Client: The target is a restriction endonuclease from Pseudomonadota, with this sequence: MTTHENTRSRRSDILAHHRSSQRAAISTPQQLPARRPSGHGYETPAALAATESAITPEEQIDAAHAILTSALRADLLTRILEQTPTFFERVIVDLLVAMGYGGSHENAAMRLGKSGDGGIDGIVDEDRLGLDRIYIQAKRYAKHVPVGRPEIQGFVGSLVGLGATKGVFVTTSTFSAPAIEFVRGLQQRVILIDGARLSELMVEFGVGVRSSRIVEVKRLDEDFFSEDN

The starting minibinder is: SALREFIREPRESIETARRIRRMAERARRRGGRRGRRIYEQLIRVLELIKEDIMDYPMEVLIRETGLSEEEIREALRRL

Co-folded model of the target and the binder:
Amino acid sequence: MTTHENTRSRRSDILAHHRSSQRAAISTPQQLPARRPSGHGYETPAALAATESAITPEEQIDAAHAILTSALRADLLTRILEQTPTFFERVIVDLLVAMGYGGSHENAAMRLGKSGDGGIDGIVDEDRLGLDRIYIQAKRYAKHVPVGRPEIQGFVGSLVGLGATKGVFVTTSTFSAPAIEFVRGLQQRVILIDGARLSELMVEFGVGVRSSRIVEVKRLDEDFFSEDN
Amino acid sequence: SALREFIREPRESIETARRIRRMAERARRRGGRRGRRIYEQLIRVLELIKEDIMDYPMEVLIRETGLSEEEIREALRRL
């Protein structure tokens, strides 16, 4: 607990102890005015510091979690790019299975073949009955090498030519603005997953990551303290 | 701009369009309702690609593809 409080009044919005807020430059610069109530509105130096900071403990936890998660996502991409293309293929299969596509690891792995240029592609089932077929392609590119419009045009041609109605293109890098725009004009449902989104999905579905620490934040059980027993 | 970053795209788009046209012809030869549907969808994709290519000035298309104006017009006509 800090000296101004340690405590006592943490809320989602930190406010000045002084009713007219933050301020509390109640520490007087010189002799106090004779009628300024030193007990009213006067804040300790620590309370003044807390008033000047508008960050609650809950906001600090959220910010720290965001920082850790962002660093983890960047680390994932860096480590994927340091590994072989075969490793990347395994990452994509693991992710698809974790997300519920392809039925099983063996089925998803068998349906995704090497594309010959360091990527993978294939058709997997969206549902357990196999009524919807998704054409998936993944390319492992360095972060500064965007996927351009011609490559997406070719992907869509393959998707349609194979009779799929949906497509997912995954990369470790980014998509150019023209590539994104081309997708918007299509009748087919096509999803583009760049490196930032790939790492986000990996964290969300637990691929390549594991829990390091779990922090549970509790609050009062107001029913326990209710008068209606 | 996005155009400057991908100024080499017209040649690659033409090559992609040629592949898609071949796929469309294969779907038409197979026939049936499914083959006709695939053909029609590939033709729609091809028209979108043609529109993208024609957004470039002819001068840019000549420079980036290495083809003459006549060759470019012929390639687009055959799409």

Consultant: Every structure and binding outcome we discuss is a computational prediction, not a measurement.

Client: The first trial is E9P. E9, in the binder's first helix, rests against target P150. What happens?

Consultant: It ranks far lower than the starting design, which remains our template, and no reliable bound arrangement emerges. Proline removes the glutamate side chain and restricts the backbone; either could be responsible.

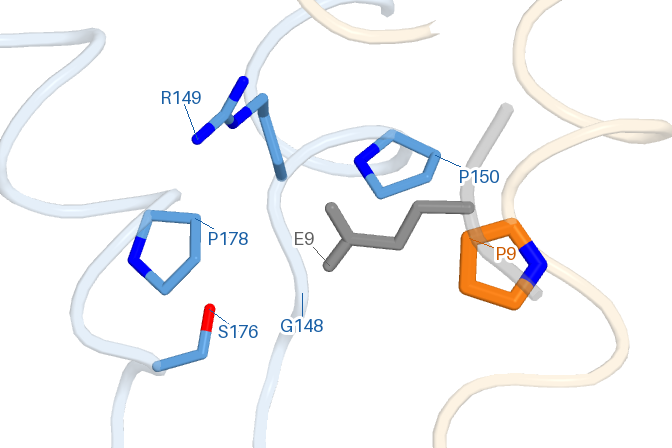
E9P near target R149 and P150, with the old side chain gray, the new one orange and target residues blue. Each close-up shows one of several predicted models, with close polar atoms joined by dashes; the description keeps to bonds found in a majority of the models.

Client: What about E9K/E12R/L48M? Binder E9 and E12 both touch target P150, while L48, in the second helix, grazes target F182, G185 and L186.

Consultant: This is computed to be strongly unfavorable, with no dependable placement of the binder. Two new positive charges near target R149 might be repelled, but the three mutations cannot be judged separately.

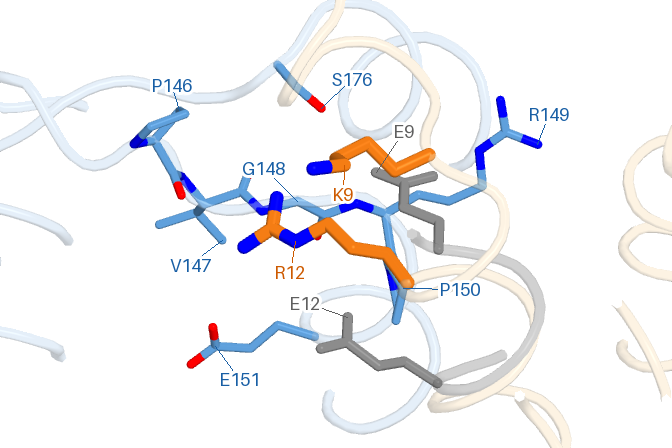
E9K/E12R overlaid on the template's pose, near target R149, P150 and E151.

Client: And L3S? Binder L3, early in the first helix, has no consistent contact with the target.

Consultant: It comes out ahead in the prediction and becomes the template. S3 makes no lasting contact either, although binder Y56 gains a hydrogen bond to target R149. The contacts at position 3 do not explain the gain.

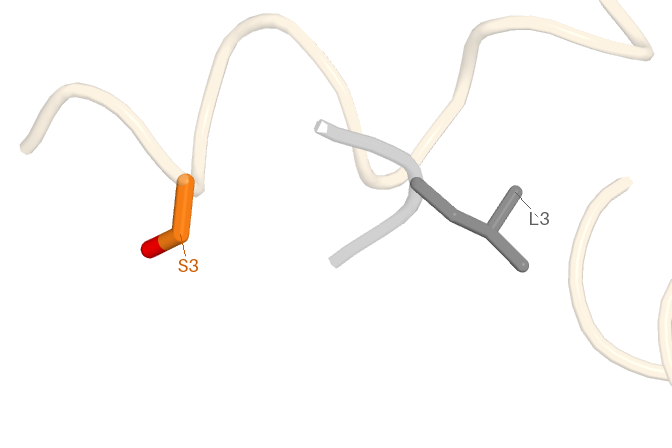
L3S, with the earlier binder overlaid on the new pose and no target residue close enough to draw.

Client: Binder I49, in the second helix, lies against target Q153 and F182. How does I49N fare?

Consultant: It is expected to hurt badly, and the binding position becomes uncertain. Isoleucine probably supplies a nonpolar surface for the F182 ring that a polar amide cannot replace. I49 stays.

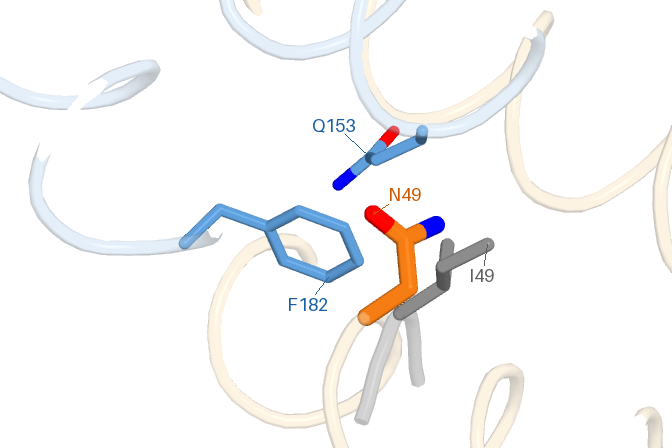
I49N overlaid on the template's pose, beside target Q153 and F182.

Client: Next is F6V/E12Y/L48F. In the first helix, F6 contacts target P146 and S176, and E12 meets target P150. Binder L48 brushes target F182, G185 and L186.

Consultant: The combination comes out far behind in the prediction, without a convincing complex, and is dropped. Shrinking F6 may cost packing, or the new rings may crowd the interface, but no mutation is isolated.

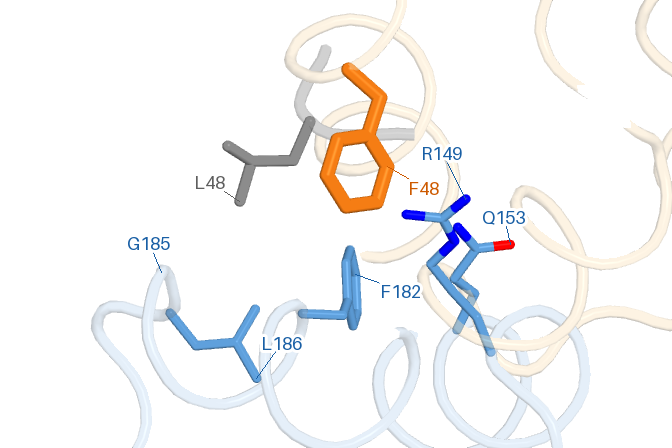
L48F overlaid on the template's pose, near target F182, G185 and L186.

Client: What does E12D do alone, where the binder's glutamate leans on target P150?

Consultant: It ranks about level, so the template keeps E12. Aspartate still reaches P150, suggesting that this contact tolerates a shorter acidic side chain.

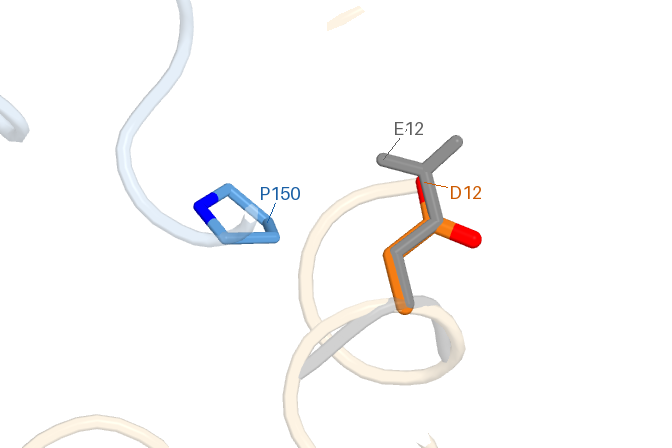
E12D beside target P150.

Client: How about F6V/E9Q/S13Q, all in the first helix? F6 touches target P146 and S176, and S13 hydrogen-bonds to target Q153. In this template, E9 touches target P150, forms a salt bridge with target R149 and hydrogen-bonds to its backbone.

Consultant: That ranks much lower and is set aside. V6 now meets target P178, Q9 only skims P150, and Q13 contacts P150 while keeping the Q153 bond. Binder I49 loses target F182, and binder Y56 loses its R149 bond. Losing the R149 interactions plausibly contributes, since neutral glutamine cannot form a salt bridge, though the blame may be shared.

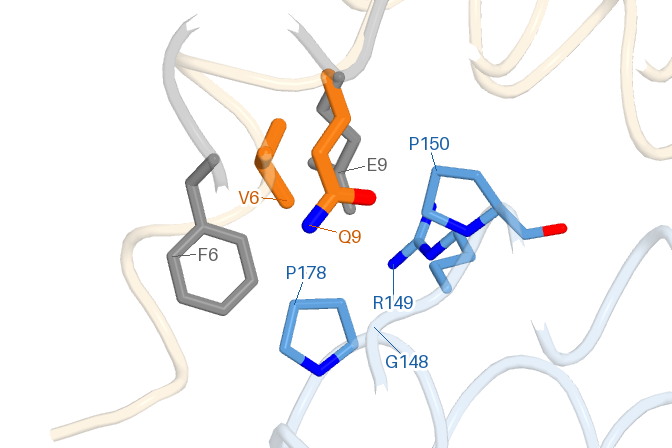
F6V/E9Q near target R149, P150 and P178, with the earlier binder overlaid on the new pose.

Client: Binder T16, in the first helix, sits against target Q153. What comes of T16N?

Consultant: It is computed to be favorable and joins L3S in the template. N16 still touches Q153 and adds hydrogen bonds to it and to the target's P150 backbone. The amide probably reaches partners that threonine's hydroxyl cannot. Binder R19 also gains hydrogen bonds to target S158 and the G154 backbone, and binder M23 settles against target G161. In exchange, binder L42 loses target G157, and the bond from binder Y56 to target R149 disappears.

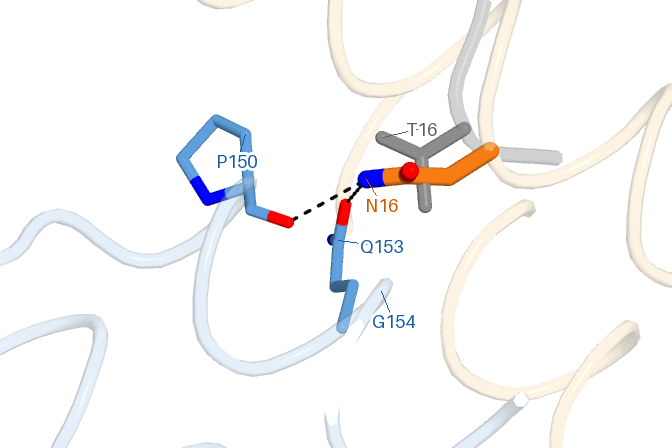
T16N with target P150, Q153 and G154.

Client: Consider R4M/S13M/V45A. Binder R4 has no regular target partner, S13 hydrogen-bonds to target Q153, and V45, in the second helix, nestles against target V156.

Consultant: Together they are expected to hurt greatly, leaving the template unchanged. No clear binding mode is predicted. Methionine lacks serine's hydroxyl, and alanine offers V156 less nonpolar surface, so either loss could matter.

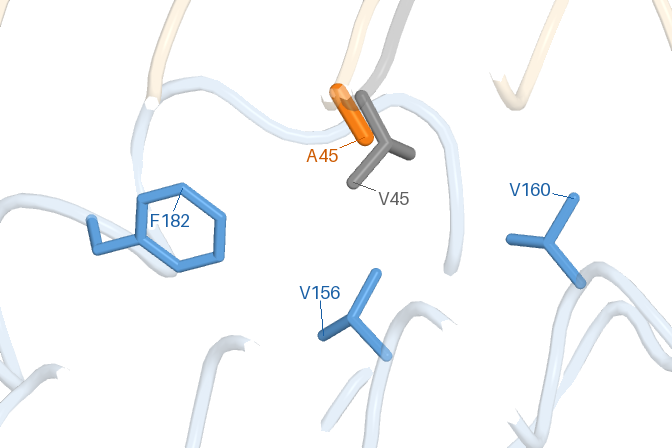
V45A with target V156, V160 and F182.

Client: And E9D, at the binder glutamate that rests on target P150?

Consultant: The prediction puts it far behind and cannot place the binder with confidence. E9 stays. Aspartate keeps the charge but is one carbon shorter, so glutamate's reach, or its greater preference for helices, seems important here. The same swap is tolerated at position 12.

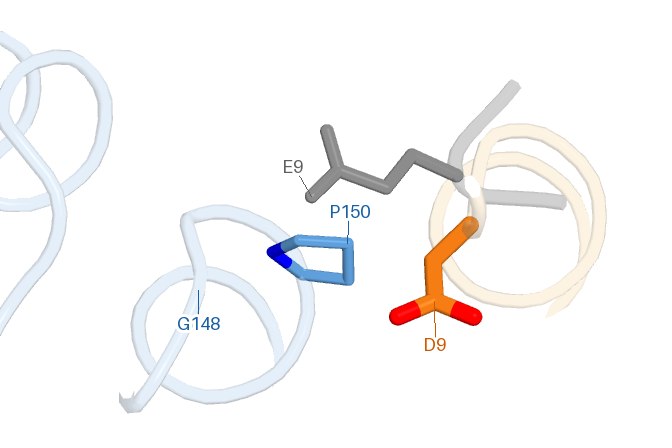
E9D with target G148 and P150.

Client: Binder D52, in the second helix, lies against target R149, forms a salt bridge with it and hydrogen-bonds to target Q153. What about D52S?

Consultant: It is computed to be roughly neutral and is not adopted. S52 keeps the R149 packing and the Q153 bond, and its backbone hydrogen-bonds to R149. A small polar residue can apparently stand in for the charged one.

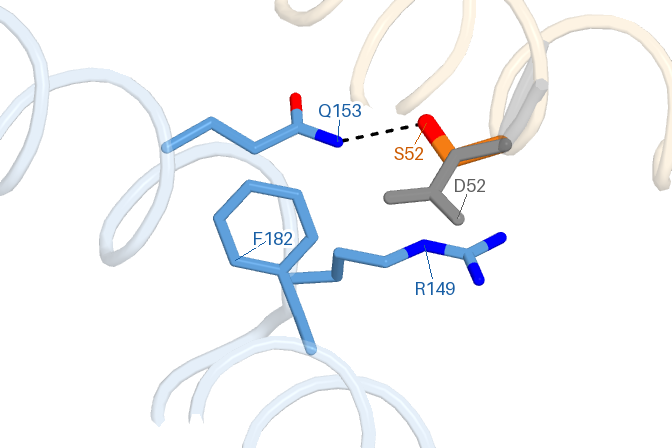
D52S with target R149, Q153 and F182.

Client: Then N16Y? Binder N16 touches target Q153 and hydrogen-bonds to both that residue and the P150 backbone.

Consultant: Tyrosine ranks far lower, so N16 remains. There is no trustworthy complex to inspect, but the bulky ring is probably unable to reproduce the compact amide's hydrogen bonds.

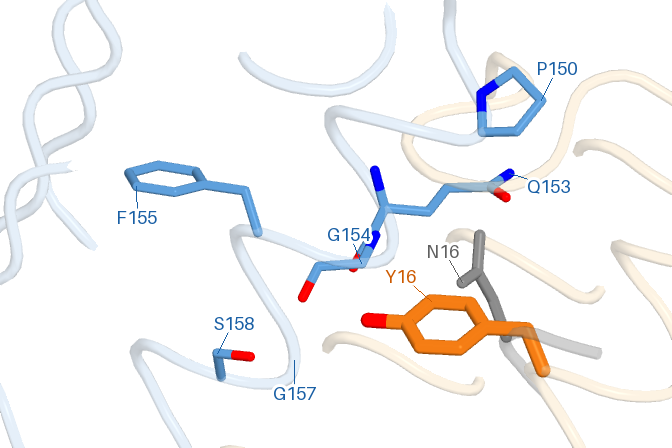
N16Y overlaid on the template's pose, near target P150, Q153 and G154.

Client: What happens with S13L/Q41G/K50L? S13 hydrogen-bonds to target Q153. In the second helix, Q41 lightly touches target V160 and Q188, and K50 has no persistent target contact.

Consultant: This set is computed to be highly unfavorable and is discarded, its placement unresolved. Leucine's side chain cannot hydrogen-bond, and glycine may loosen the helix. Each trial replacing S13 has fallen far behind, but always alongside other mutations.

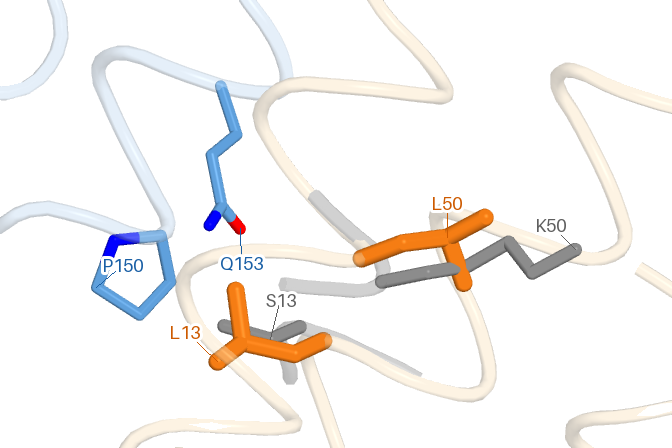
S13L/K50L overlaid on the template's pose, with target P150 and Q153.

Client: Next comes D52S/D55R/P57N, in the second helix. D52 has its salt bridge and packing with target R149 and its bond to target Q153. D55 just grazes R149, and P57 makes no stable target contact.

Consultant: This ranks higher, and all three enter the template. S52 lies against R149 and hydrogen-bonds to it and Q153, R55 forms a salt bridge with target E181, and N57 hydrogen-bonds to R149. That arginine also gains a salt bridge from binder E9, a hydrogen bond from S13 and packing from Y56, while binder N16 loses its Q153 bond. The richer polar network may explain the gain. Since D52S alone is neutral, D55R, P57N or the combination is likely responsible.

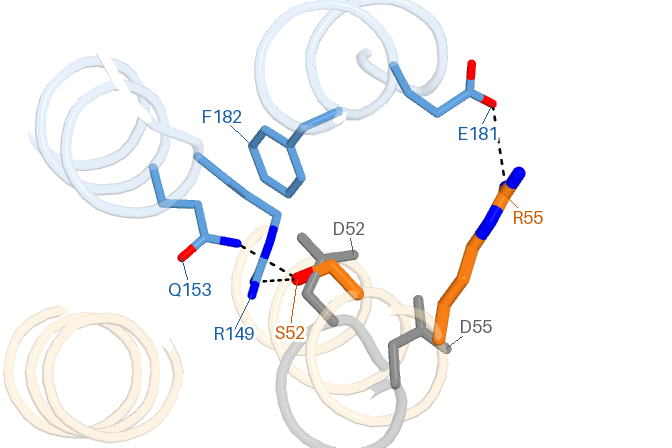
D52S/D55R with target R149, Q153, E181 and F182.

Client: Binder R34, in the second helix, sits near another positive residue, target R133. How does R34L do?

Consultant: It is expected to make little difference, and R34 stays. Leucine removes the like-charge pairing but finds no steady partner, so any repulsion there is probably minor.

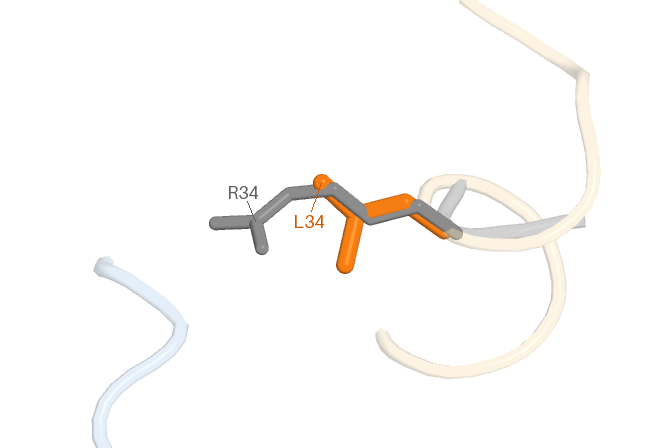
R34L, with the earlier binder overlaid on the new pose and no target residue close enough to draw.

Client: And N16Y/M23H/R34Y? N16 bonds to the target's P150 backbone and touches Q153, M23 in the first helix covers target G161, and R34 is near target R133.

Consultant: The variant comes out far behind in the prediction and is not kept. The binder shifts: Y16 lies against target P150 and G154 without the backbone bond, H23 still meets G161, and Y34 skims target G163. Binder R19 loses its bond to the G154 backbone. N16Y is a reasonable suspect, given its result alone on an earlier template.

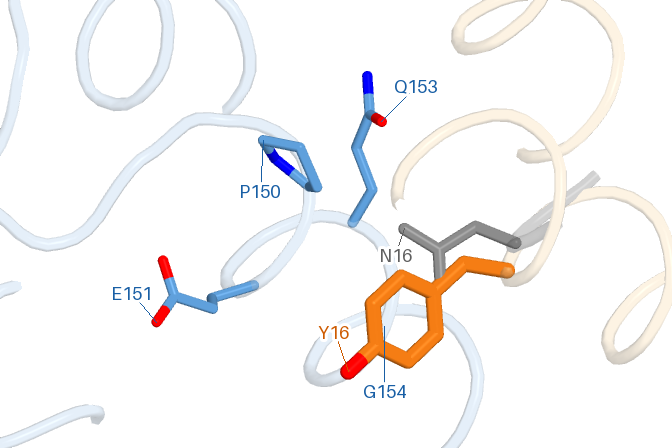
N16Y with target P150, E151, Q153 and G154.

Client: What about R19K, in the first helix, where the arginine hydrogen-bonds to the backbone of target G154?

Consultant: The two rank about the same, and the template retains R19. Lysine holds no consistent target contact, which suggests that this bond contributes little by itself.

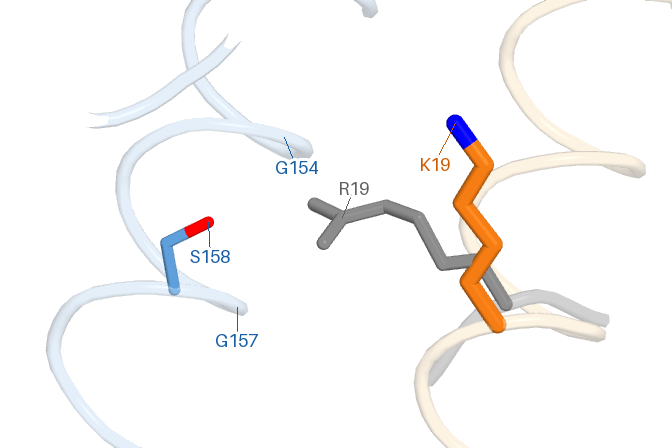
R19K with target G154, G157 and S158.

Client: Its neighbor I20 presses against target G157. What does I20V do?

Consultant: It comes out about even in the prediction, so I20 stays. The smaller valine only brushes G157, implying some latitude in this contact.

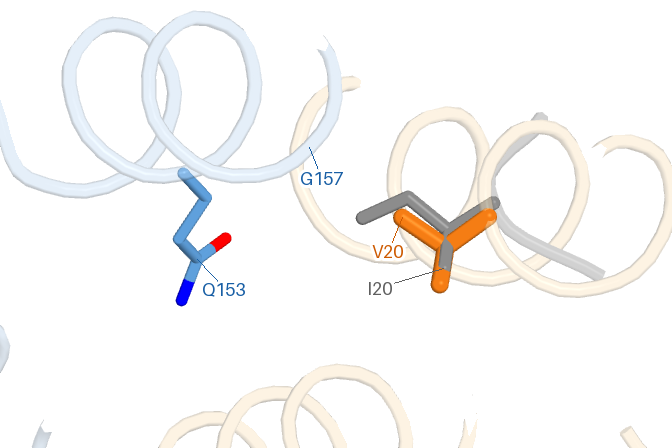
I20V with target Q153 and G157.

Client: Which design is best overall?

Consultant: The one carrying L3S/T16N/D52S/D55R/P57N. It ranks far higher than the start and has a confidently predicted interface. Its sequence is: SASREFIREPRESIENARRIRRMAERARRRGGRRGRRIYEQLIRVLELIKESIMRYNMEVLIRETGLSEEEIREALRRL

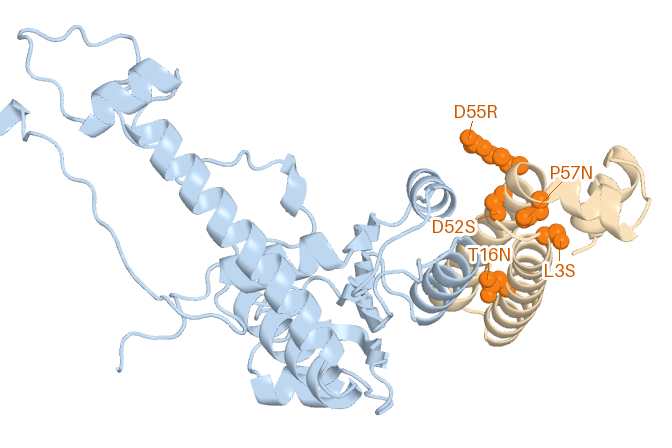
The whole final complex, with the target pale blue, the binder pale orange and side chains that differ from the start as orange spheres.

Client: So what does this target want from a binder?

Consultant: The predictions favor a polar network around target R149, P150 and Q153. On the binder's first helix, that means glutamate at 9, a compact asparagine at 16 and probably serine at 13. On the second, they favor S52, R55 and N57 as a group, with R55 pairing with target E181 and Y56 lying against target R149 and P178. Serine at 3 is also preferred, for unclear reasons.

Beside that network, they favor nonpolar packing, most clearly binder I49 against target F182. Binder L48 meets target F182 and L186, V45 meets target V156, and L42 meets target V160 and G161, though no single mutation tests those three. There is room for aspartate at binder position 12, lysine at 19, valine at 20 or leucine at 34.

They argue against proline or aspartate at 9, tyrosine at 16 and asparagine at 49. Larger residues at 13 also look risky, though that evidence comes only from combined mutations.